The target is an ATPase from Stutzerimonas stutzeri, or possibly one domain of it.

Target sequence: MKIERFEDLIDWTRDTHRELSRCLRRSALRHEEQRAQWLLAYLADHEKALTSTIERVERHADPKALHTWVYDYVARNPVIRSQPCAMPYATMSVEEISRELFTIHNQVMDLYRSLARRAEIDGARELASDLLALESHETMRLAVQFNRVNEV

Starting minibinder, 83 residues: MSLKEIKKELKERLKELLKEEDKEFTIYPVVFDNNGEVKMNVAVQEKESGEGMLAQGNSVDSLVEAFREMLEKGEMGSVYYVR

The two are predicted to dock like this:
Amino acid sequence: MKIERFEDLIDWTRDTHRELSRCLRRSALRHEEQRAQWLLAYLADHEKALTSTIERVERHADPKALHTWVYDYVARNPVIRSQPCAMPYATMSVEEISRELFTIHNQVMDLYRSLARRAEIDGARELASDLLALESHETMRLAVQFNRVNEV
Amino acid sequence: MSLKEIKKELKERLKELLKEEDKEFTIYPVVFDNNGEVKMNVAVQEKESGEGMLAQGNSVDSLVEAFREMLEKGEMGSVYYVR
């Protein structure tokens, strides 16, 4: 997949979360431990909702922002090479599952933080900042949920 | 220092920082090893409003300072990155 413009990157982000939602759902059905099953199901719903929100943001985004060139970011950011469904979630512990989700979300946040800092036009900066804020709020929800699973 | 000990120190230091606030907070530390580097994602959420602050980094001292700065500036809902 080649990512040249901001819209391509957003499409990649949406597809990554959509793919992750599907993997987590399938793994929840297969996992043998009840707490991990619950966590995986929660995370699948969480990623699905995030997918839908990203779709809405892209649909309403400024076309000038969407057409902004982002190729250099892609070449330097390791998250682009991630394979969210490569992990064996169905056999992973709650801690391992949560660590992987934080790693993915942190990398996506770093990507959009970098775009927001480099954007030269207001529309692109605003869009990158909106996507960063969305991912950041979801990361905070993950931190809350991970701690709750370990407490109960 | 183990990841467990780092998580405990984060909670202790942040509880001390937050005791001066008139509000109740919950501290949510996540600490993990990434290729030999310790990474920390710490969320602090005010119980009544549900508003929170997130700091990311690799040092307890710098994370505590980031939360101190966010509290001083009244920047609830902020994300702070410490490298």

The site is a helical surface formed by target residues from Ser98 to Arg113 and from Ser136 to Arg148. All structures and binding effects described here come from computer prediction, not from experiments. Each round edits the best design so far, initially the starting binder, which the model cannot place reliably on the target.

## Round 1: position 32

What does F32L do in the binder's first strand?

Prediction: The variant ranks lower and is dropped. Leucine is smaller than phenylalanine and not aromatic, but neither version docks convincingly, so contacts cannot explain the decline.

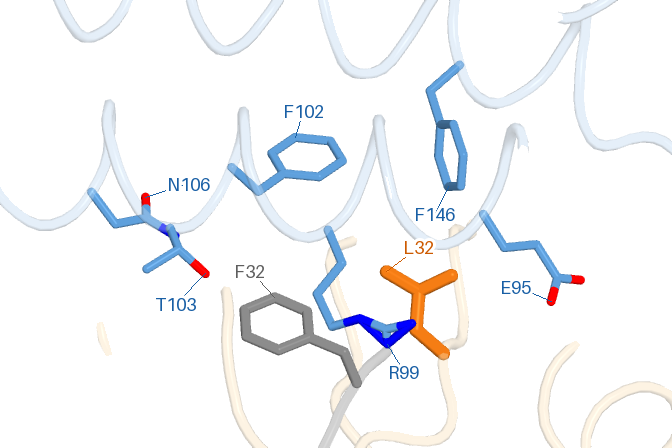
F32L near target Arg99 and Phe102, with the old side chain gray, the new one orange and target residues blue. Throughout, dashed lines are the polar contacts of just the one model drawn; the text follows the consensus of the predictions, so the two can differ.

## Round 2: position 83

How does R83Y, at the binder's tail, compare?

Prediction: The ranking is essentially unchanged. Trading a positive charge for an aromatic ring leaves the placement uncertain, and Arg83 stays.

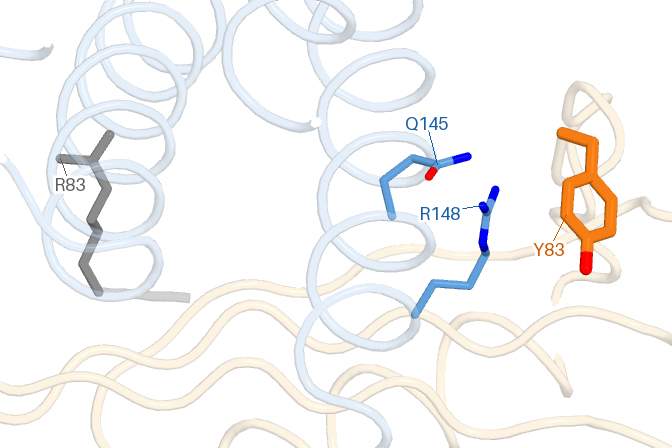
R83Y near target Gln145 and Arg148, with the old binder laid onto the new pose.

## Round 3: position 43

What follows from A43P in the second strand?

Prediction: Binding is predicted to weaken, so Ala43 remains. There is no reliable interface to inspect, though proline lacks a backbone NH and may disturb the strand.

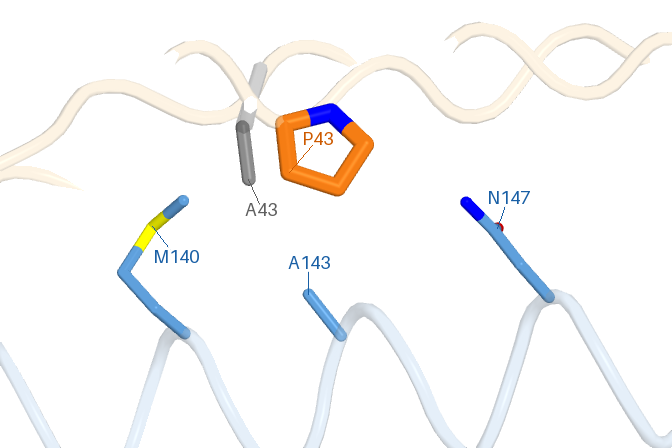
A43P near target Met140, Ala143 and Asn147.

## Round 4: position 30

How does the first strand respond to V30L?

Prediction: Predicted affinity is lower, and the edit is discarded. Both placements are uncertain; one possible reason for the decline is that leucine lacks valine's strand-favoring branch next to the backbone.

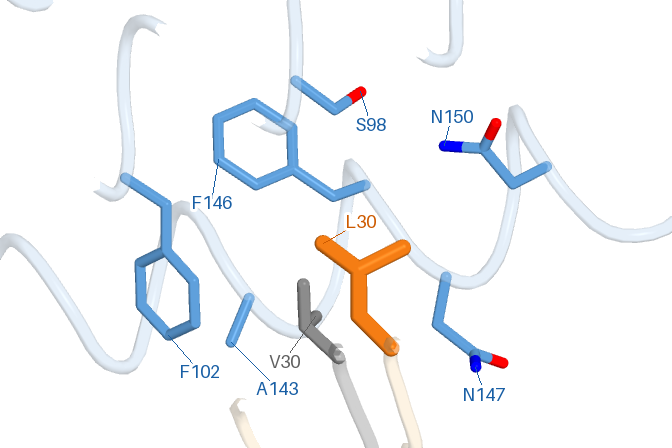
V30L near target Phe102, Ala143 and Phe146.

## Round 5: position 56

What comes of Q56I in the third strand?

Prediction: The design ranks higher and becomes the best so far. The binder now has a credible pose, with Ile56 resting against target Asn106 and Met109. A hydrophobic side chain probably suits the methionine better than glutamine does.

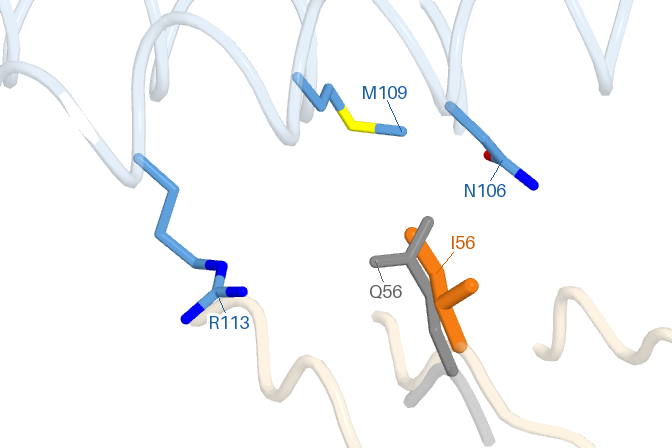
Q56I near target Asn106, Met109 and Arg113.

## Round 6: position 41

What happens with N41D in the second strand?

Prediction: The variant ranks far lower and is rejected. Binder Asn41 touches target Phe102 and hydrogen-bonds to Asn106; with aspartate, the pose becomes unreliable. Aspartate has a similar shape, but its charge and lack of a hydrogen-bond donor may not suit this spot.

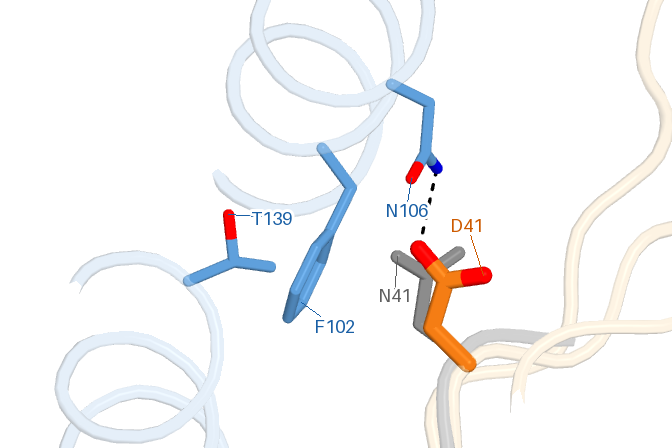
N41D near target Phe102, Asn106 and Thr139.

## Round 7: positions 43 and 54

How do A43R and L54M fare together?

Prediction: Predicted affinity is much lower, and neither is kept. Binder Ala43 contacts target Met140, while Leu54, in the third strand, meets Met109, Thr139 and Met140. The variant no longer docks convincingly. A long, charged arginine could be awkward on this oily patch, but the two edits cannot be separated.

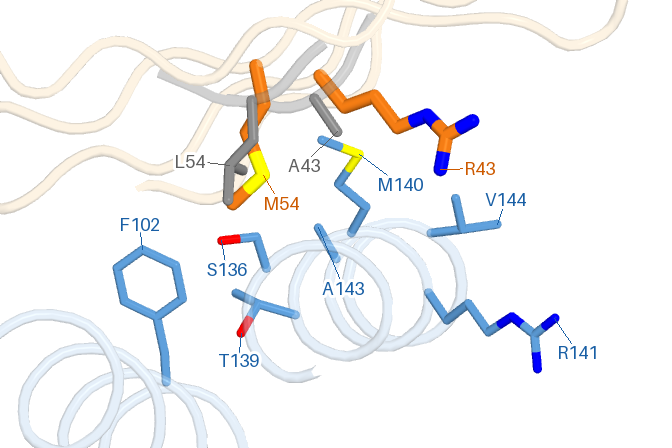
A43R and L54M near target Thr139, Met140 and Ala143.

## Round 8: position 41

What is the effect of N41Q?

Prediction: It is predicted to weaken binding sharply, so Asn41 stays. Glutamine retains the amide but adds a carbon, and the model can no longer settle the binder. The fit against target Phe102 and Asn106 seems to depend on reach as well as chemistry.

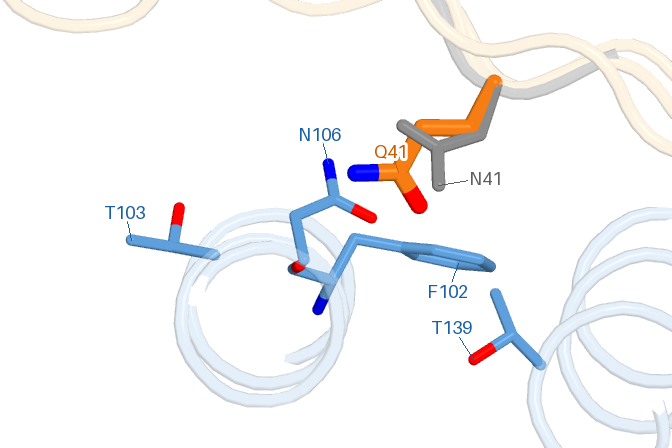
N41Q near target Phe102 and Asn106, with the variant laid onto the earlier design's pose.

## Round 9: position 28

Where does Y28I, in the first strand, leave the design?

Prediction: It ranks much lower and is set aside. Binder Tyr28 lies against target Ala143, Val144 and Asn147, whereas isoleucine yields no dependable pose. The broad ring may cover this stretch of helix in a way a compact side chain cannot.

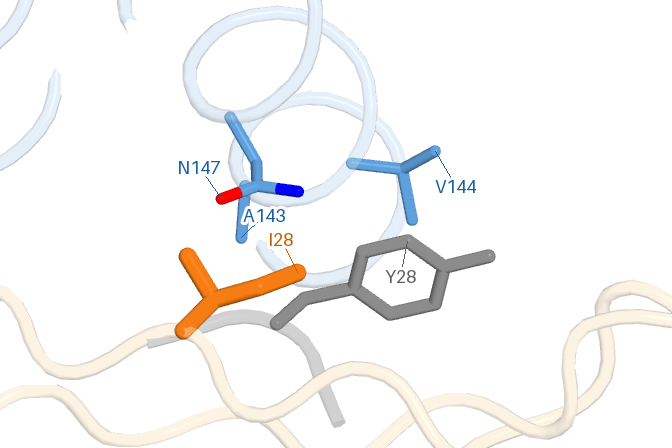
Y28I near target Ala143, Val144 and Asn147.

## Round 10: positions 30 and 56

What do V30I and I56Y do as a pair?

Prediction: Predicted affinity is higher, and both are carried forward. Binder Ile30 touches target Phe102 and Ala143, as valine does. Tyr56 keeps the contacts with Asn106 and Met109 and adds hydrogen bonding to target Asp110, including its backbone. Binder Leu54 also reaches target Ser136. Fuller packing and the new hydrogen bonding could each contribute, so neither edit earns sole credit.

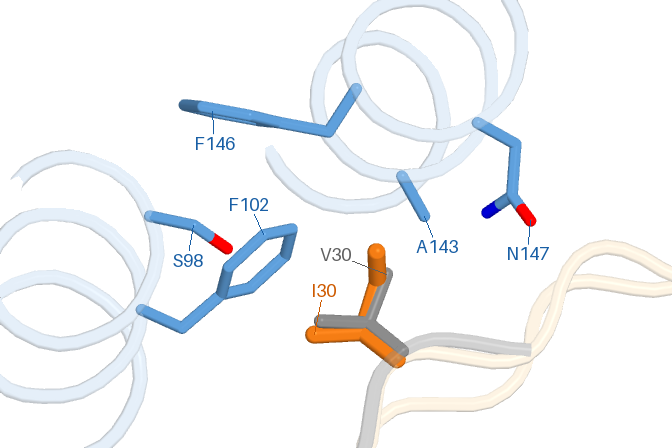
V30I near target Phe102, Ala143 and Phe146.

## Round 11: position 54

How does L54F change matters?

Prediction: The edit is predicted to strengthen binding greatly, giving a new best design so far. Binder Phe54 keeps leucine's contacts with target Met109, Thr139 and Met140 but loses Ser136, so the contacts alone do not explain the gain. The larger, flat ring may fit more closely against the methionines, whose sulfur atoms interact well with aromatic groups.

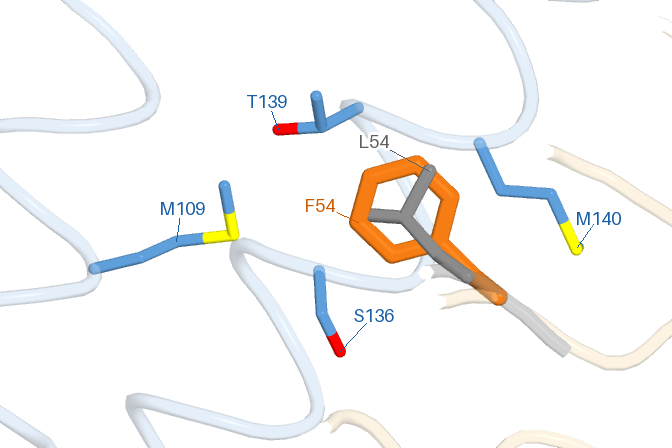
L54F near target Met109, Ser136, Thr139 and Met140.

## Round 12: positions 30 and 41

What results from combining I30D and N41L?

Prediction: The pair ranks far lower and is dropped, with no trustworthy pose remaining. Aspartate brings charge to the spot where binder Ile30 meets nonpolar target Phe102 and Ala143. Leucine's side chain cannot replace the hydrogen bond from binder Asn41 to target Asn106. Either change could be responsible.

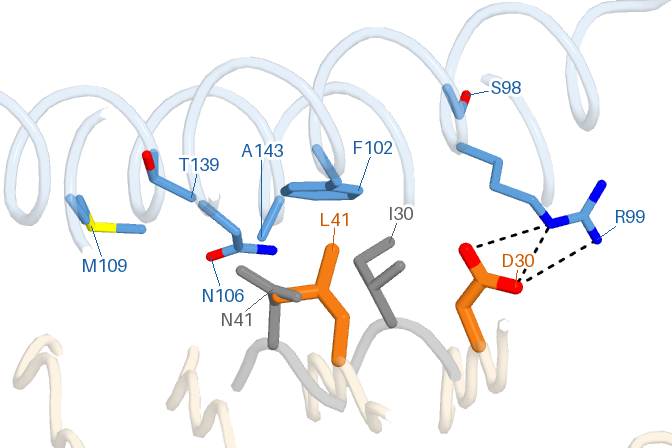
I30D and N41L near target Phe102, Asn106 and Ala143.

## Round 13: position 56

What does Y56R bring?

Prediction: Predicted affinity is far lower, and Tyr56 stays. Arginine might in principle pair with target Asp110, yet the binder's placement becomes uncertain. A flexible, charged chain may be a poor substitute for the ring against Asn106 and Met109, and target Arg113 nearby could repel it.

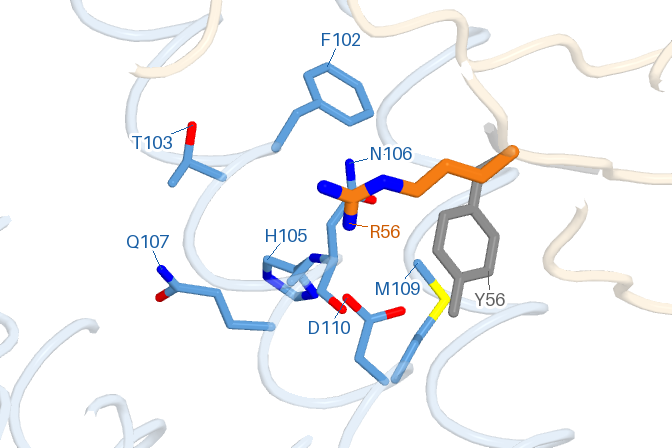
Y56R near target Asn106, Met109 and Asp110, with the variant laid onto the earlier design's pose.

## Round 14: position 54

How does the design respond to F54A?

Prediction: Binding is predicted to weaken greatly, so Phe54 is retained. With only a methyl group in place of the ring, docking is unreliable. Alanine is probably too small to cover target Met109, Thr139 and Met140.

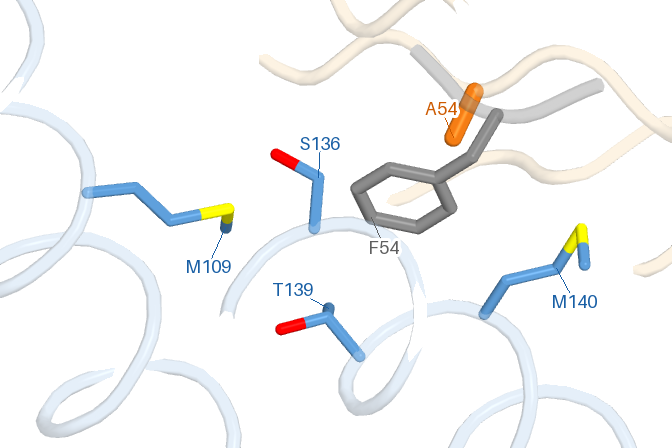
F54A near target Met109, Thr139 and Met140.

## Round 15: positions 41 and 54

What happens when N41S accompanies F54L?

Prediction: The variant ranks much lower and is discarded. F54L reverses round 11, but that earlier leucine design docks credibly and this one does not. They differ only by N41S, which suggests serine is too short to stand in for binder Asn41 against target Phe102 and Asn106.

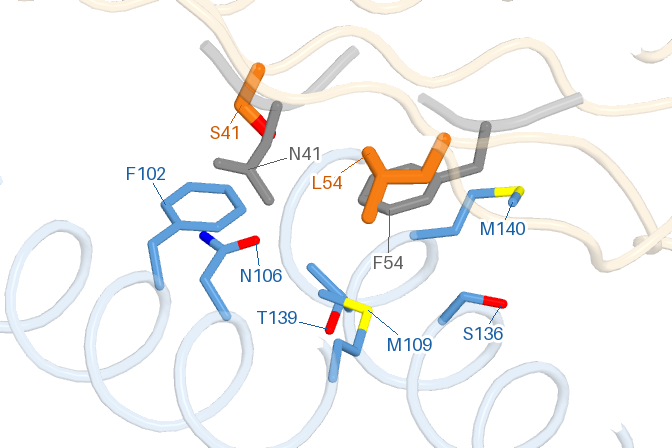
N41S and F54L near target Phe102, Asn106, Met109 and Met140.

## Round 16: position 56

What is the outcome of Y56N?

Prediction: Predicted affinity is lower, and the edit is not kept. The binder stays docked, with Asn56 hydrogen-bonding to target Asn106 and Arg113. However, tyrosine's packing against Asn106 and Met109 and its bond to Asp110 are gone, and the new polar contacts apparently do not compensate.

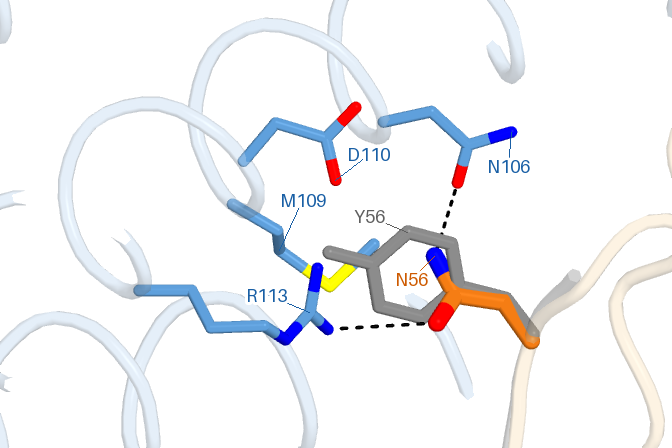
Y56N near target Asn106, Met109, Asp110 and Arg113.

## What the target wants

The best design overall comes from round 11 and carries V30I, L54F and Q56Y, the last by way of isoleucine. It ranks far higher than the start and has a confidently predicted interface.

Final sequence: MSLKEIKKELKERLKELLKEEDKEFTIYPIVFDNNGEVKMNVAVQEKESGEGMFAYGNSVDSLVEAFREMLEKGEMGSVYYVR

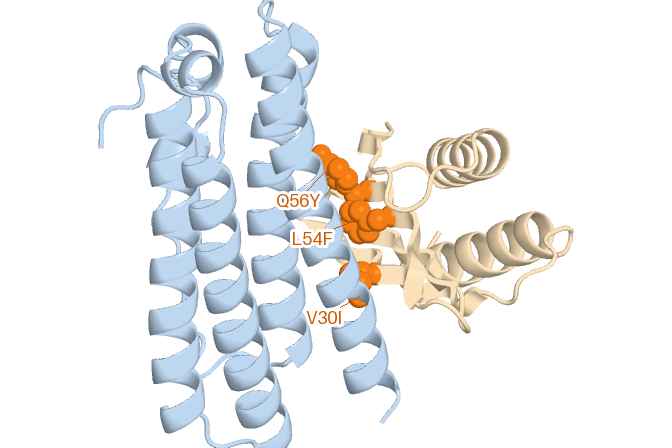
The whole final complex, with the target pale blue, the binder pale orange and side chains that differ from the start as orange spheres.

The predictions favor a binder whose strands present aromatic and hydrophobic side chains to the target's helices, with well-placed hydrogen bonds among them. Binder position 54 does best with phenylalanine against target Met109, Thr139 and Met140. Position 56 favors tyrosine, which both covers Met109 and hydrogen-bonds to Asp110. Position 41 favors asparagine, touching Phe102 and bonding to Asn106; every variant that replaces it ranks far lower.

Around these, binder Tyr28 meets target Val144 and Asn147, and the backbone of binder Pro29 hydrogen-bonds to Asn147. Binder Ile30 contacts target Phe102 and Ala143, binder Phe32 contacts Arg99 and Phe102, and the small binder Ala43 sits against Met140. Binder Val79 and Tyr81 touch target Ser136 and Arg113 respectively, though neither is tested by an edit.

The predictions argue against giving up the rings at binder positions 28, 32, 54 and 56, against proline at 43 or leucine at 30, and against charge at 41 or 56. Charge at 30 or 43 also looks unfavorable, but that evidence comes only from paired edits.